The starting design is a minibinder of 67 residues: five β-strands and one helix, with the helix lying between the third and fourth strands. Its target is a bacterial muconolactone isomerase domain-containing protein, from a family best known for its part in the breakdown of aromatic compounds. The model finds no placement of this starting design on the target that it can trust, so there are no contacts to describe yet. All the gains, losses and neutral results reported below are computational estimates, as are the structures themselves; none of them has been measured at the bench.

Target sequence: MKFLIAVEPNPARQPPPEQLPQLLRAQADTLRAQLQSGKLDCVYSTGQGAGFGIADAASVEQVWERIAENPFALFWDITVTALGDPIALTEIQVRMVTAAQPVGATSRN

Starting design: MKLRLVRRKEGDETIIALIDEDGNEVARKIAKTSDIADIDNFFKDFEVYLIEDPETGTWKMKITPAD

Co-folded model of the target and the binder:
Amino acid sequence: MKFLIAVEPNPARQPPPEQLPQLLRAQADTLRAQLQSGKLDCVYSTGQGAGFGIADAASVEQVWERIAENPFALFWDITVTALGDPIALTEIQVRMVTAAQPVGATSRN
Amino acid sequence: MKLRLVRRKEGDETIIALIDEDGNEVARKIAKTSDIADIDNFFKDFEVYLIEDPETGTWKMKITPAD
């Protein structure tokens, strides 16, 4: 399954300044490793420390377990949204609209 | 849905668990992350919640002061 992970920094929750270089290095290494393993399909920053990524996981619980293992994540506002397949959804919607038509002409292209 | 995320030491292992609103542990695993920051002190001062918006199915992590 695919999940959107969105992060924003929280100015009210800052890591200890003496630990910040270690936390940033660990975050970069974690992102690199997760991209290499396929746990992340992509990750991008959007400015001012905000960013997002697409995770591949079996469940939302597995995504949160990965987030919870990273101590840097506790200093961020994080959301996780399960993602669907828009092509498959559109094909279902075509079938539903076609079945709902009251006239006898049915199109299945 | 609302879950409490807990991270604590039990013996020489660190446990990550998800607790529901009735106090039931619905998920549990042994954490393998080294302590780069003092995470145990963070969980003394803060409570961590995972909150699902039922309309969108989006989960948000919410952190509040402990008390």

The first variant carries p.Leu50Val, in the binder's fourth strand. It is more likely to bind, by the model, and becomes the current lead. The model now offers a pose it trusts, in which binder Val50 rests against target Trp64. Both side chains are greasy, so the contact makes chemical sense. Valine is the smaller of the two and may fit better beside the large tryptophan, but with no reliable earlier pose to compare, that remains a guess.

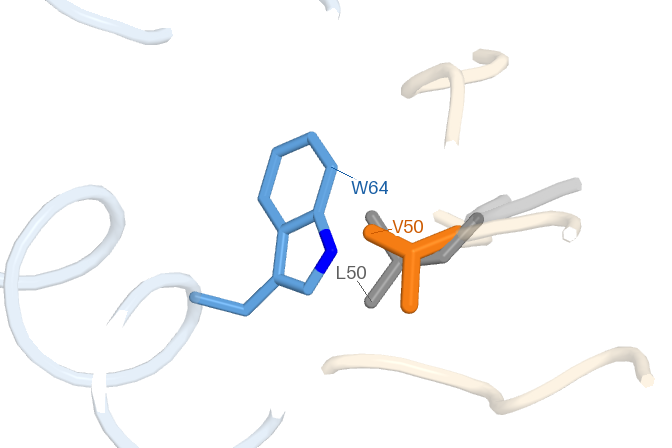
Binder position 50 after p.Leu50Val, with the old side chain in gray, the new one in orange and target Trp64 in blue. Only one of the repeated predictions is pictured each time, with dashes for its possible hydrogen bonds; the text counts only contacts that most of the models share.

The next variant joins two substitutions, p.Lys29Arg + p.Lys60Glu, in the third and fifth strands. The pair is disfavored by the calculation, and the current lead stays as it is. In the lead, binder Lys29 lies along target Glu65 and Glu69 and forms a salt bridge with Glu69, while binder Lys60 rests on target Thr79. The variant has no dependable pose. Arginine keeps the positive charge at 29, whereas glutamate reverses it at 60, so the second change is the more drastic chemically. Made together, however, the two cannot be given separate shares of the loss.

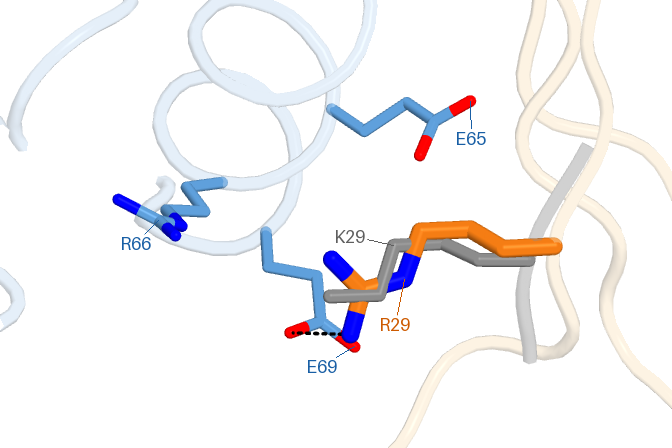
Binder position 29 with p.Lys29Arg, near target Glu65, Arg66 and Glu69.

Now p.Ile39Val, in the binder's helix. Predicted affinity is lower, and the substitution is not kept. Binder Ile39 sits against target Pro71 in the current lead, and the model no longer places the variant with confidence. Valine is just as nonpolar but one carbon smaller, so a likely reason is that it offers the proline less surface.

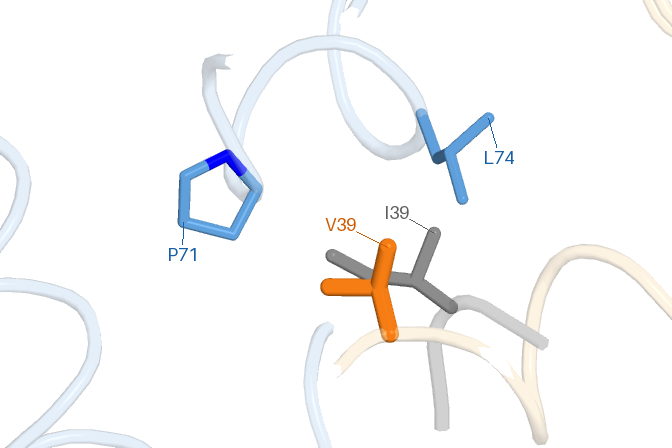
Binder position 39 with p.Ile39Val, near target Pro71 and Leu74.

The variant p.Arg7Glu + p.Phe42Leu changes the first strand and the helix at once. It is predicted to be strongly harmful, and the current lead stands. Before the change, binder Arg7 only grazes target Ala68, while binder Phe42 packs against target Arg13 and Leu74. Afterwards no reliable pose remains. One substitution swaps a positive charge for a negative one and the other trades an aromatic ring for a smaller aliphatic chain. Phe42 has more contact to lose, but this variant alone cannot say which change matters.

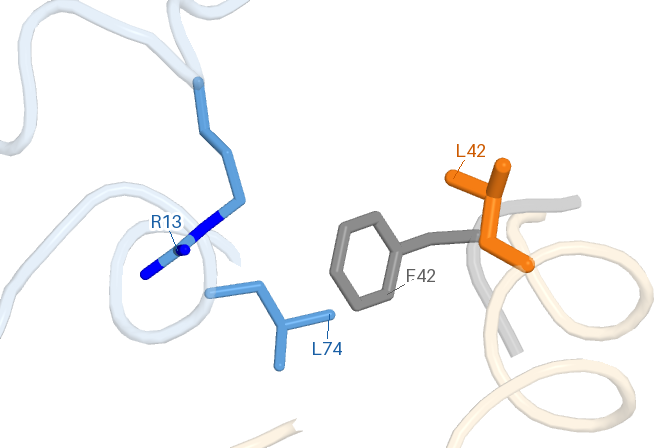
Binder position 42 with p.Phe42Leu, laid onto the earlier design's pose, near target Arg13 and Leu74.

In p.Asp38Tyr, an acidic residue of the helix becomes a large aromatic one. The calculation calls it roughly neutral, so the current lead is unchanged. Binder Asp38 hydrogen-bonds to target Gln19 and rests against it; Tyr38 instead packs on target Pro16 and Phe75. Elsewhere, binder Lys32 comes close to target Lys39, two positive charges side by side. A polar contact has been exchanged for a greasy one, and the gains and losses may simply cancel.

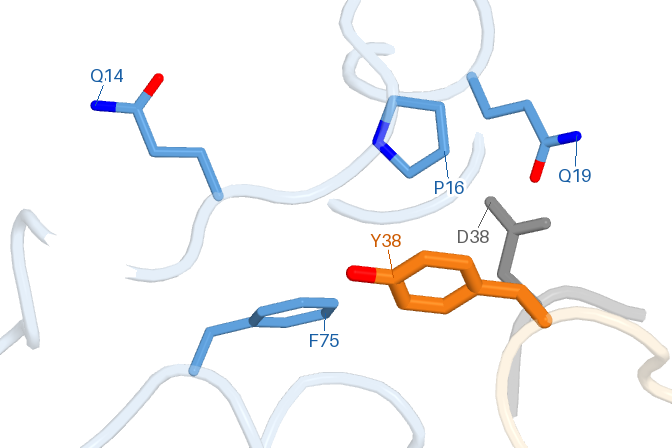
Binder position 38 with p.Asp38Tyr, near target Gln14, Pro16, Gln19 and Phe75.

The fourth strand changes again in p.Val48Ser. This variant is far less likely to bind, by the model, and is set aside. Binder Val48 makes only slight contact with target Leu74, and the serine variant has no trustworthy pose. Serine is polar where valine is greasy, which suits a leucine neighbor poorly, but so light a contact does not account for so large a drop. The cause may lie within the binder itself, which these contacts do not show.

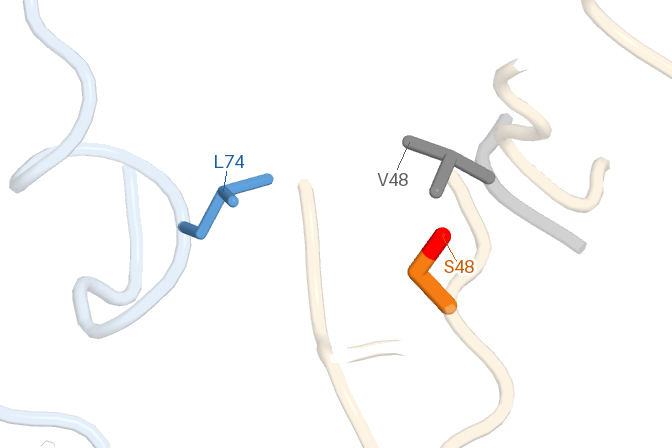
Binder position 48 with p.Val48Ser, near target Leu74.

The variant p.Lys29Ile + p.Thr33Gln alters the third strand and the loop that follows it. It is strongly disfavored by the calculation, and neither substitution is carried forward. In the current lead, binder Lys29 holds its salt bridge to target Glu69 and also lies against Glu65, while the side chain of binder Thr33 hydrogen-bonds to the backbone of Glu69. With both residues replaced, the model loses its confidence in the pose. Isoleucine cannot pair with an acid, a plausible part of the trouble, though the share due to Thr33 stays unknown.

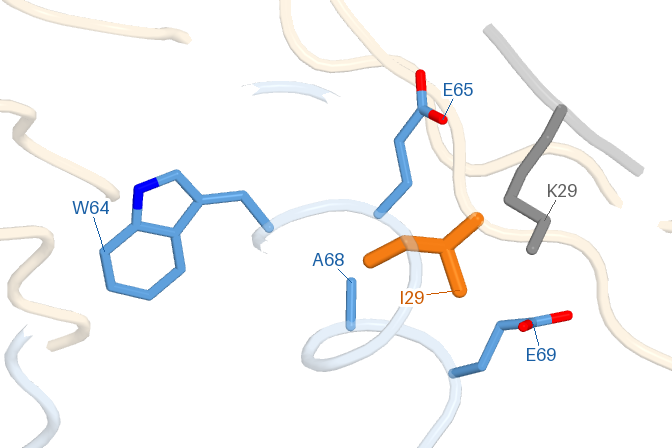
Binder position 29 with p.Lys29Ile, laid onto the earlier design's pose, near target Trp64, Glu65, Ala68 and Glu69.

With p.Phe43Tyr, a helix residue gains a hydroxyl group and keeps its aromatic ring. Predicted affinity is higher, and this variant becomes the current lead, now carrying Val50 and Tyr43. Phenylalanine and tyrosine alike pack on target Leu74, so the contacts do not explain the gain. What they do show is that the added hydroxyl leaves the packing on leucine in place.

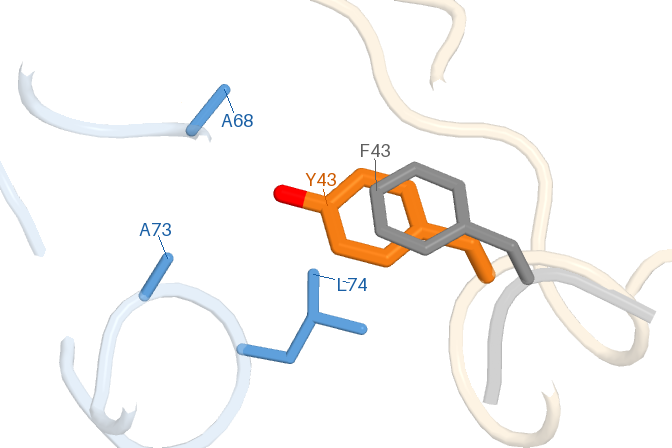
Binder position 43 with p.Phe43Tyr, near target Ala68, Ala73 and Leu74.

In the second strand, p.Leu18Val shortens a greasy side chain. The variant is less likely to bind, by the model, and the lead does not change. Taken alone, position 18 seems to do well: Leu18 touches target Glu61, while Val18 touches Glu61, Trp64 and Glu65. The rest of the interface shifts too. Binder Leu5, Val26 and Ala27 gain packing on Trp64, Glu61 and Glu65 respectively. In exchange, the hydrogen bond from the Arg7 side chain to the backbone of target Ala68 goes, as do the one from the Arg28 backbone to Glu65 and the packing of Ile16 on Glu65. Those losses may outweigh the gains, a reminder that counting contacts at the edited position can mislead.

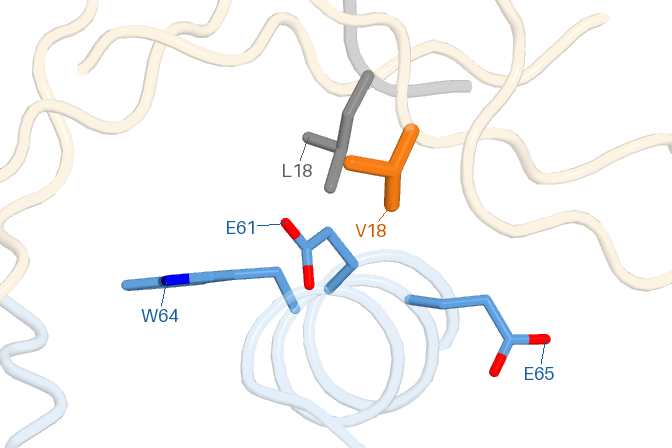
Binder position 18 with p.Leu18Val, near target Glu61, Trp64 and Glu65.

Next comes p.Leu5Phe + p.Phe42His, in the first strand and the helix. The pair is predicted to be very harmful, and the current lead remains. Binder Leu5 packs on target Ala68, and binder Phe42 lies among target Pro16, Leu74 and Phe75. The model cannot place the variant reliably. A bulkier residue at 5 and a more polar ring at 42 could each disturb the fit, and nothing here separates them.

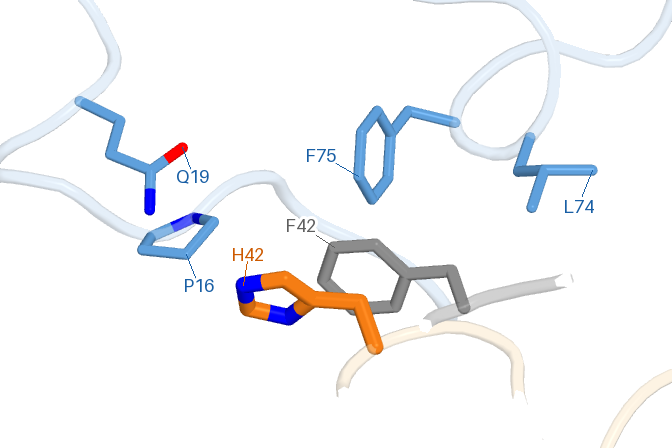
Binder position 42 with p.Phe42His, laid onto the earlier design's pose, near target Pro16, Gln19, Leu74 and Phe75.

The variant p.Asp38Tyr + p.Met61Gln brings back a substitution seen earlier and adds one in the fifth strand. It is strongly favored by the calculation and becomes the current lead, with Tyr38 and Gln61 joining Val50 and Tyr43. Asp38 has no lasting contact in the previous lead; Tyr38 packs on target Pro16, Gln19 and Phe75. Met61 already rests on target Trp64 and pairs backbone to backbone with Ile78. Gln61 keeps both contacts, and its side chain adds hydrogen bonds to the backbone of Ala73 and Trp76. Binder Thr33 also gains a side-chain hydrogen bond to the backbone of Glu69, while Arg7 loses its bond to Ala68. Since p.Asp38Tyr alone was about neutral in an earlier lead, the glutamine probably matters, either by itself or together with the tyrosine, but p.Met61Gln is never tested alone.

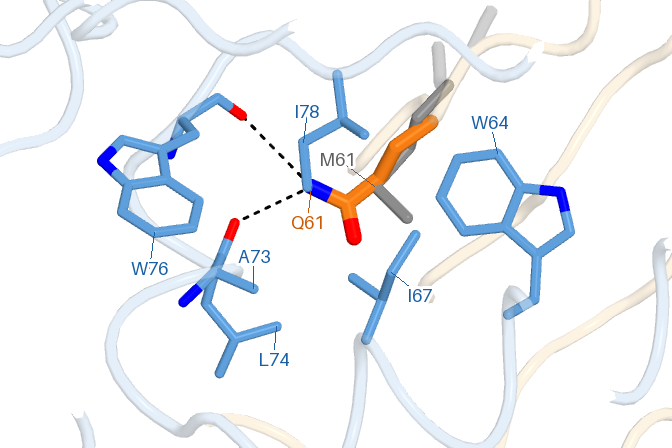
Binder position 61 with p.Met61Gln, near target Trp64, Ile67, Ala73, Leu74, Trp76 and Ile78.

Here p.Phe42His stands by itself. Predicted affinity is much lower, and the lead keeps its phenylalanine. Binder Phe42 packs on target Arg13 and Leu74, and with histidine the pose is no longer dependable. This variant isolates the position: the change at 42 is predicted to be damaging without any partner. Histidine is also a ring, but a smaller and more polar one, which probably suits Leu74 less well.

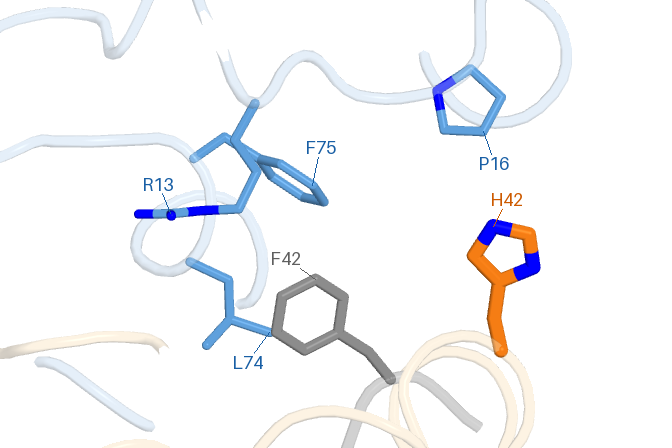
Binder position 42 with p.Phe42His, laid onto the earlier design's pose, near target Arg13, Pro16, Leu74 and Phe75.

In the loop before the helix, p.Lys32Arg exchanges one positive residue for another. It is predicted to be harmless, neither helping nor hurting noticeably, and the current lead is retained. The backbone of residue 32 hydrogen-bonds to target Glu69 in both versions, which fits the flat result. The close approach of Lys32 to target Lys39 is no longer seen with arginine, yet this brings no clear benefit.

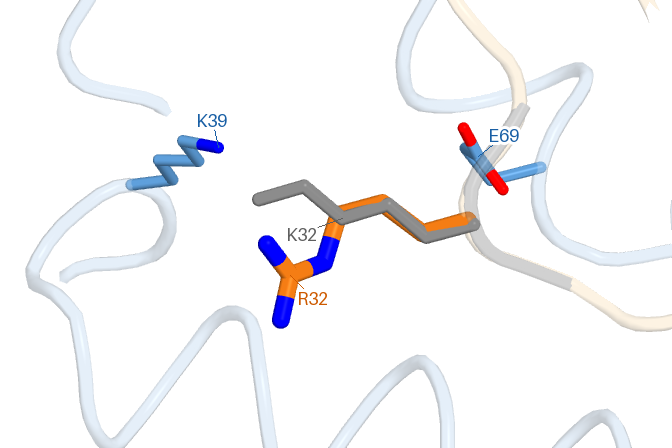
Binder position 32 with p.Lys32Arg, near target Lys39 and Glu69.

The variant p.Tyr38Lys + p.Trp59His touches the helix and the fifth strand. By the model it is far less likely to bind, and the lead holds. Binder Tyr38 packs on target Pro16, Gln19 and Phe75; binder Trp59 packs on Val60 and Trp64 and pairs through its backbone with Val80. No reliable pose survives. Both substitutions replace a large aromatic side chain with a more polar one, a likely weakness among these neighbors, but their effects remain entangled.

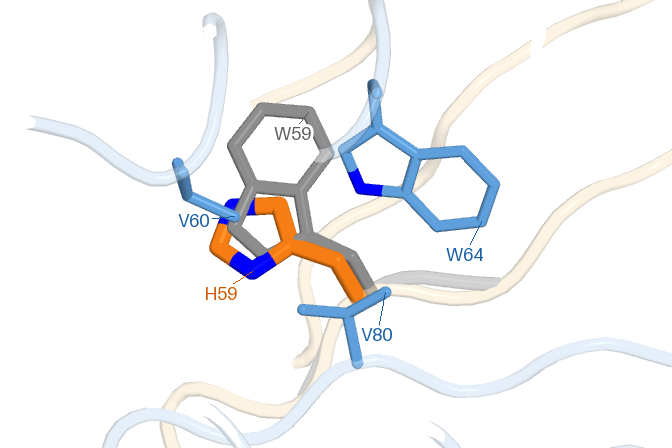
Binder position 59 with p.Trp59His, near target Val60, Trp64 and Val80.

A single change at the same helix position follows, p.Tyr38Asn. It is strongly disfavored by the calculation and is not kept. Asn38 makes no lasting contact with the target, so the packing on Pro16, Gln19 and Phe75 is gone. Both hydrogen bonds to target Glu69 disappear as well, one from the Lys32 backbone and one from the Thr33 side chain. Arg7 recovers its bond to the Ala68 backbone and Ile36 packs on Glu69, while binder Lys29 now sits near target Lys39, like charge beside like. Asparagine is probably too small and polar to replace the tyrosine in this lead.

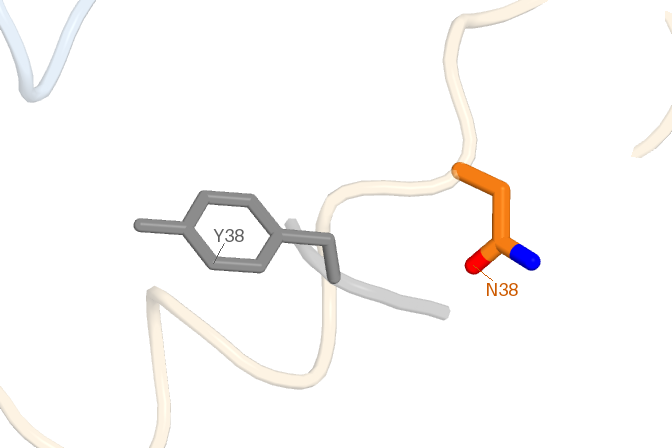
Binder position 38 with p.Tyr38Asn, the old binder laid onto the new pose, with no target residue close enough to be drawn.

The next variant combines p.Arg28Glu + p.Trp59Phe, in the third and fifth strands. Predicted affinity is lower, and the current lead stays. Phe59 keeps everything listed for Trp59: packing on target Val60 and Trp64, and backbone pairing with Val80. At 28, the backbone hydrogen bond to target Glu65 is lost, and the new glutamate barely reaches that residue. Binder Thr58 trades its hydrogen bond with target Thr81 for packing, and Lys60 leaves Thr79. Placing an acid near Glu65 may be unfavorable, but the smaller ring at 59 cannot be cleared of blame.

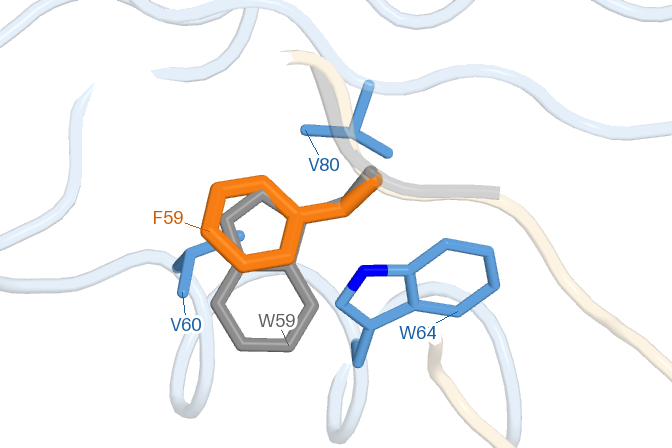
Binder position 59 with p.Trp59Phe, near target Val60, Trp64 and Val80.

Further along the fifth strand is p.Ile63Thr. It is predicted to be severely harmful, and isoleucine stays. Binder Ile63 packs on target Arg13 and Leu74, and the threonine variant has no dependable pose. Threonine is smaller and carries a polar hydroxyl, so the loss of greasy surface beside Leu74 is a reasonable explanation.

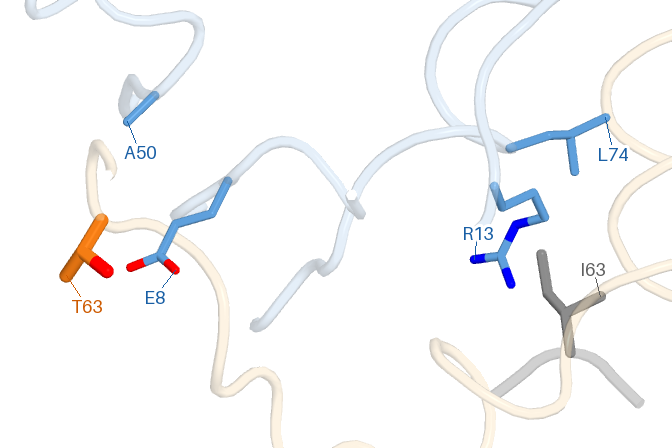
Binder position 63 with p.Ile63Thr, laid onto the earlier design's pose, near target Glu8, Arg13, Ala50 and Leu74.

Back in the helix, p.Tyr43Gln removes an aromatic ring. The variant is much less likely to bind, by the model, and Tyr43 is retained. The tyrosine packs on target Leu74; with glutamine, confidence in the pose is lost. Phenylalanine and tyrosine both supported a trusted pose here, so the ring appears to be what this position needs.

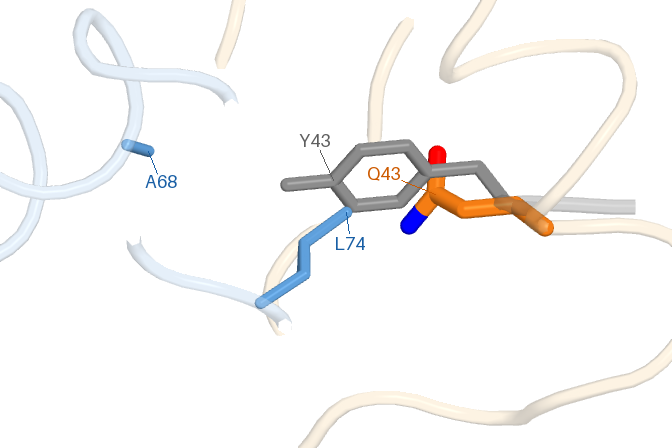
Binder position 43 with p.Tyr43Gln, laid onto the earlier design's pose, near target Ala68 and Leu74.

In p.Lys29Asn, the third strand loses a positive charge. The calculation strongly disfavors it, and the current lead is unchanged. Binder Lys29 packs on target Glu65 and forms a salt bridge with Glu69. Asn29 has only faint contact with Lys39, Glu65 and Glu69, and the backbone hydrogen bond from Lys32 to Glu69 disappears too. Asparagine is shorter and uncharged, so it cannot replace the salt bridge, the likeliest source of the loss.

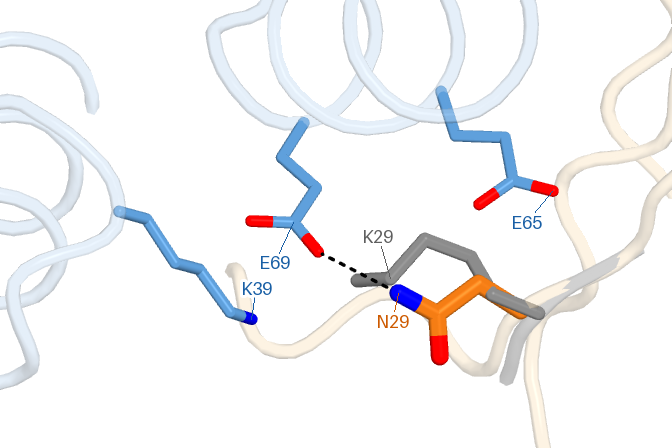
Binder position 29 with p.Lys29Asn, near target Lys39, Glu65 and Glu69.

The best design overall is therefore the lead that carries p.Asp38Tyr, p.Phe43Tyr, p.Leu50Val and p.Met61Gln. Its predicted affinity is far higher than that of the starting design, and the model is confident in its pose.

Final design: MKLRLVRRKEGDETIIALIDEDGNEVARKIAKTSDIAYIDNFYKDFEVYVIEDPETGTWKQKITPAD

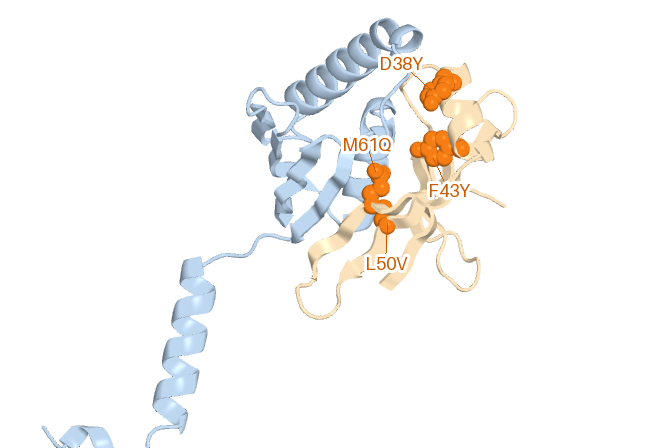
The whole final complex, with the target in pale blue, the binder in pale orange and the side chains that differ from the start as orange spheres.

Taken together, the predictions favor a binder that meets this target with a greasy, partly aromatic surface bordered by a few well-placed polar contacts. Target Leu74 is at the center, touched by binder Ile39, Phe42, Tyr43 and Ile63. Position 42 wants phenylalanine, since histidine alone is costly; position 43 accepts either phenylalanine or tyrosine but not glutamine; position 63 wants isoleucine rather than threonine; and position 39 prefers isoleucine even to valine. Target Trp64 forms a second greasy patch, met by Leu5, Val50, Trp59 and Gln61. Valine is preferred to leucine at 50, while tryptophan at 59 is best left alone, although its changes were only ever tested alongside others.

The polar needs are more specific. Position 29 faces target Glu65 and Glu69 and appears to need a positive charge, with lysine the safe choice; arginine was tried only beside another change, so it remains open. Glutamine at 61 fits well beside the exposed backbone of Ala73 and Trp76. Tyrosine at 38 is worth keeping in the finished design, where asparagine is predicted to be damaging, though its value seems to depend on the residues around it. Position 32 tolerates either lysine or arginine.

What the predictions advise against is putting small or polar side chains where the binder meets Leu74, giving up the positive charge opposite the two glutamates, and judging a substitution only by its own contacts. The changes at 18 and 48 show why: one gained contacts locally and still lost ground, and the other had almost none to lose yet fell a long way.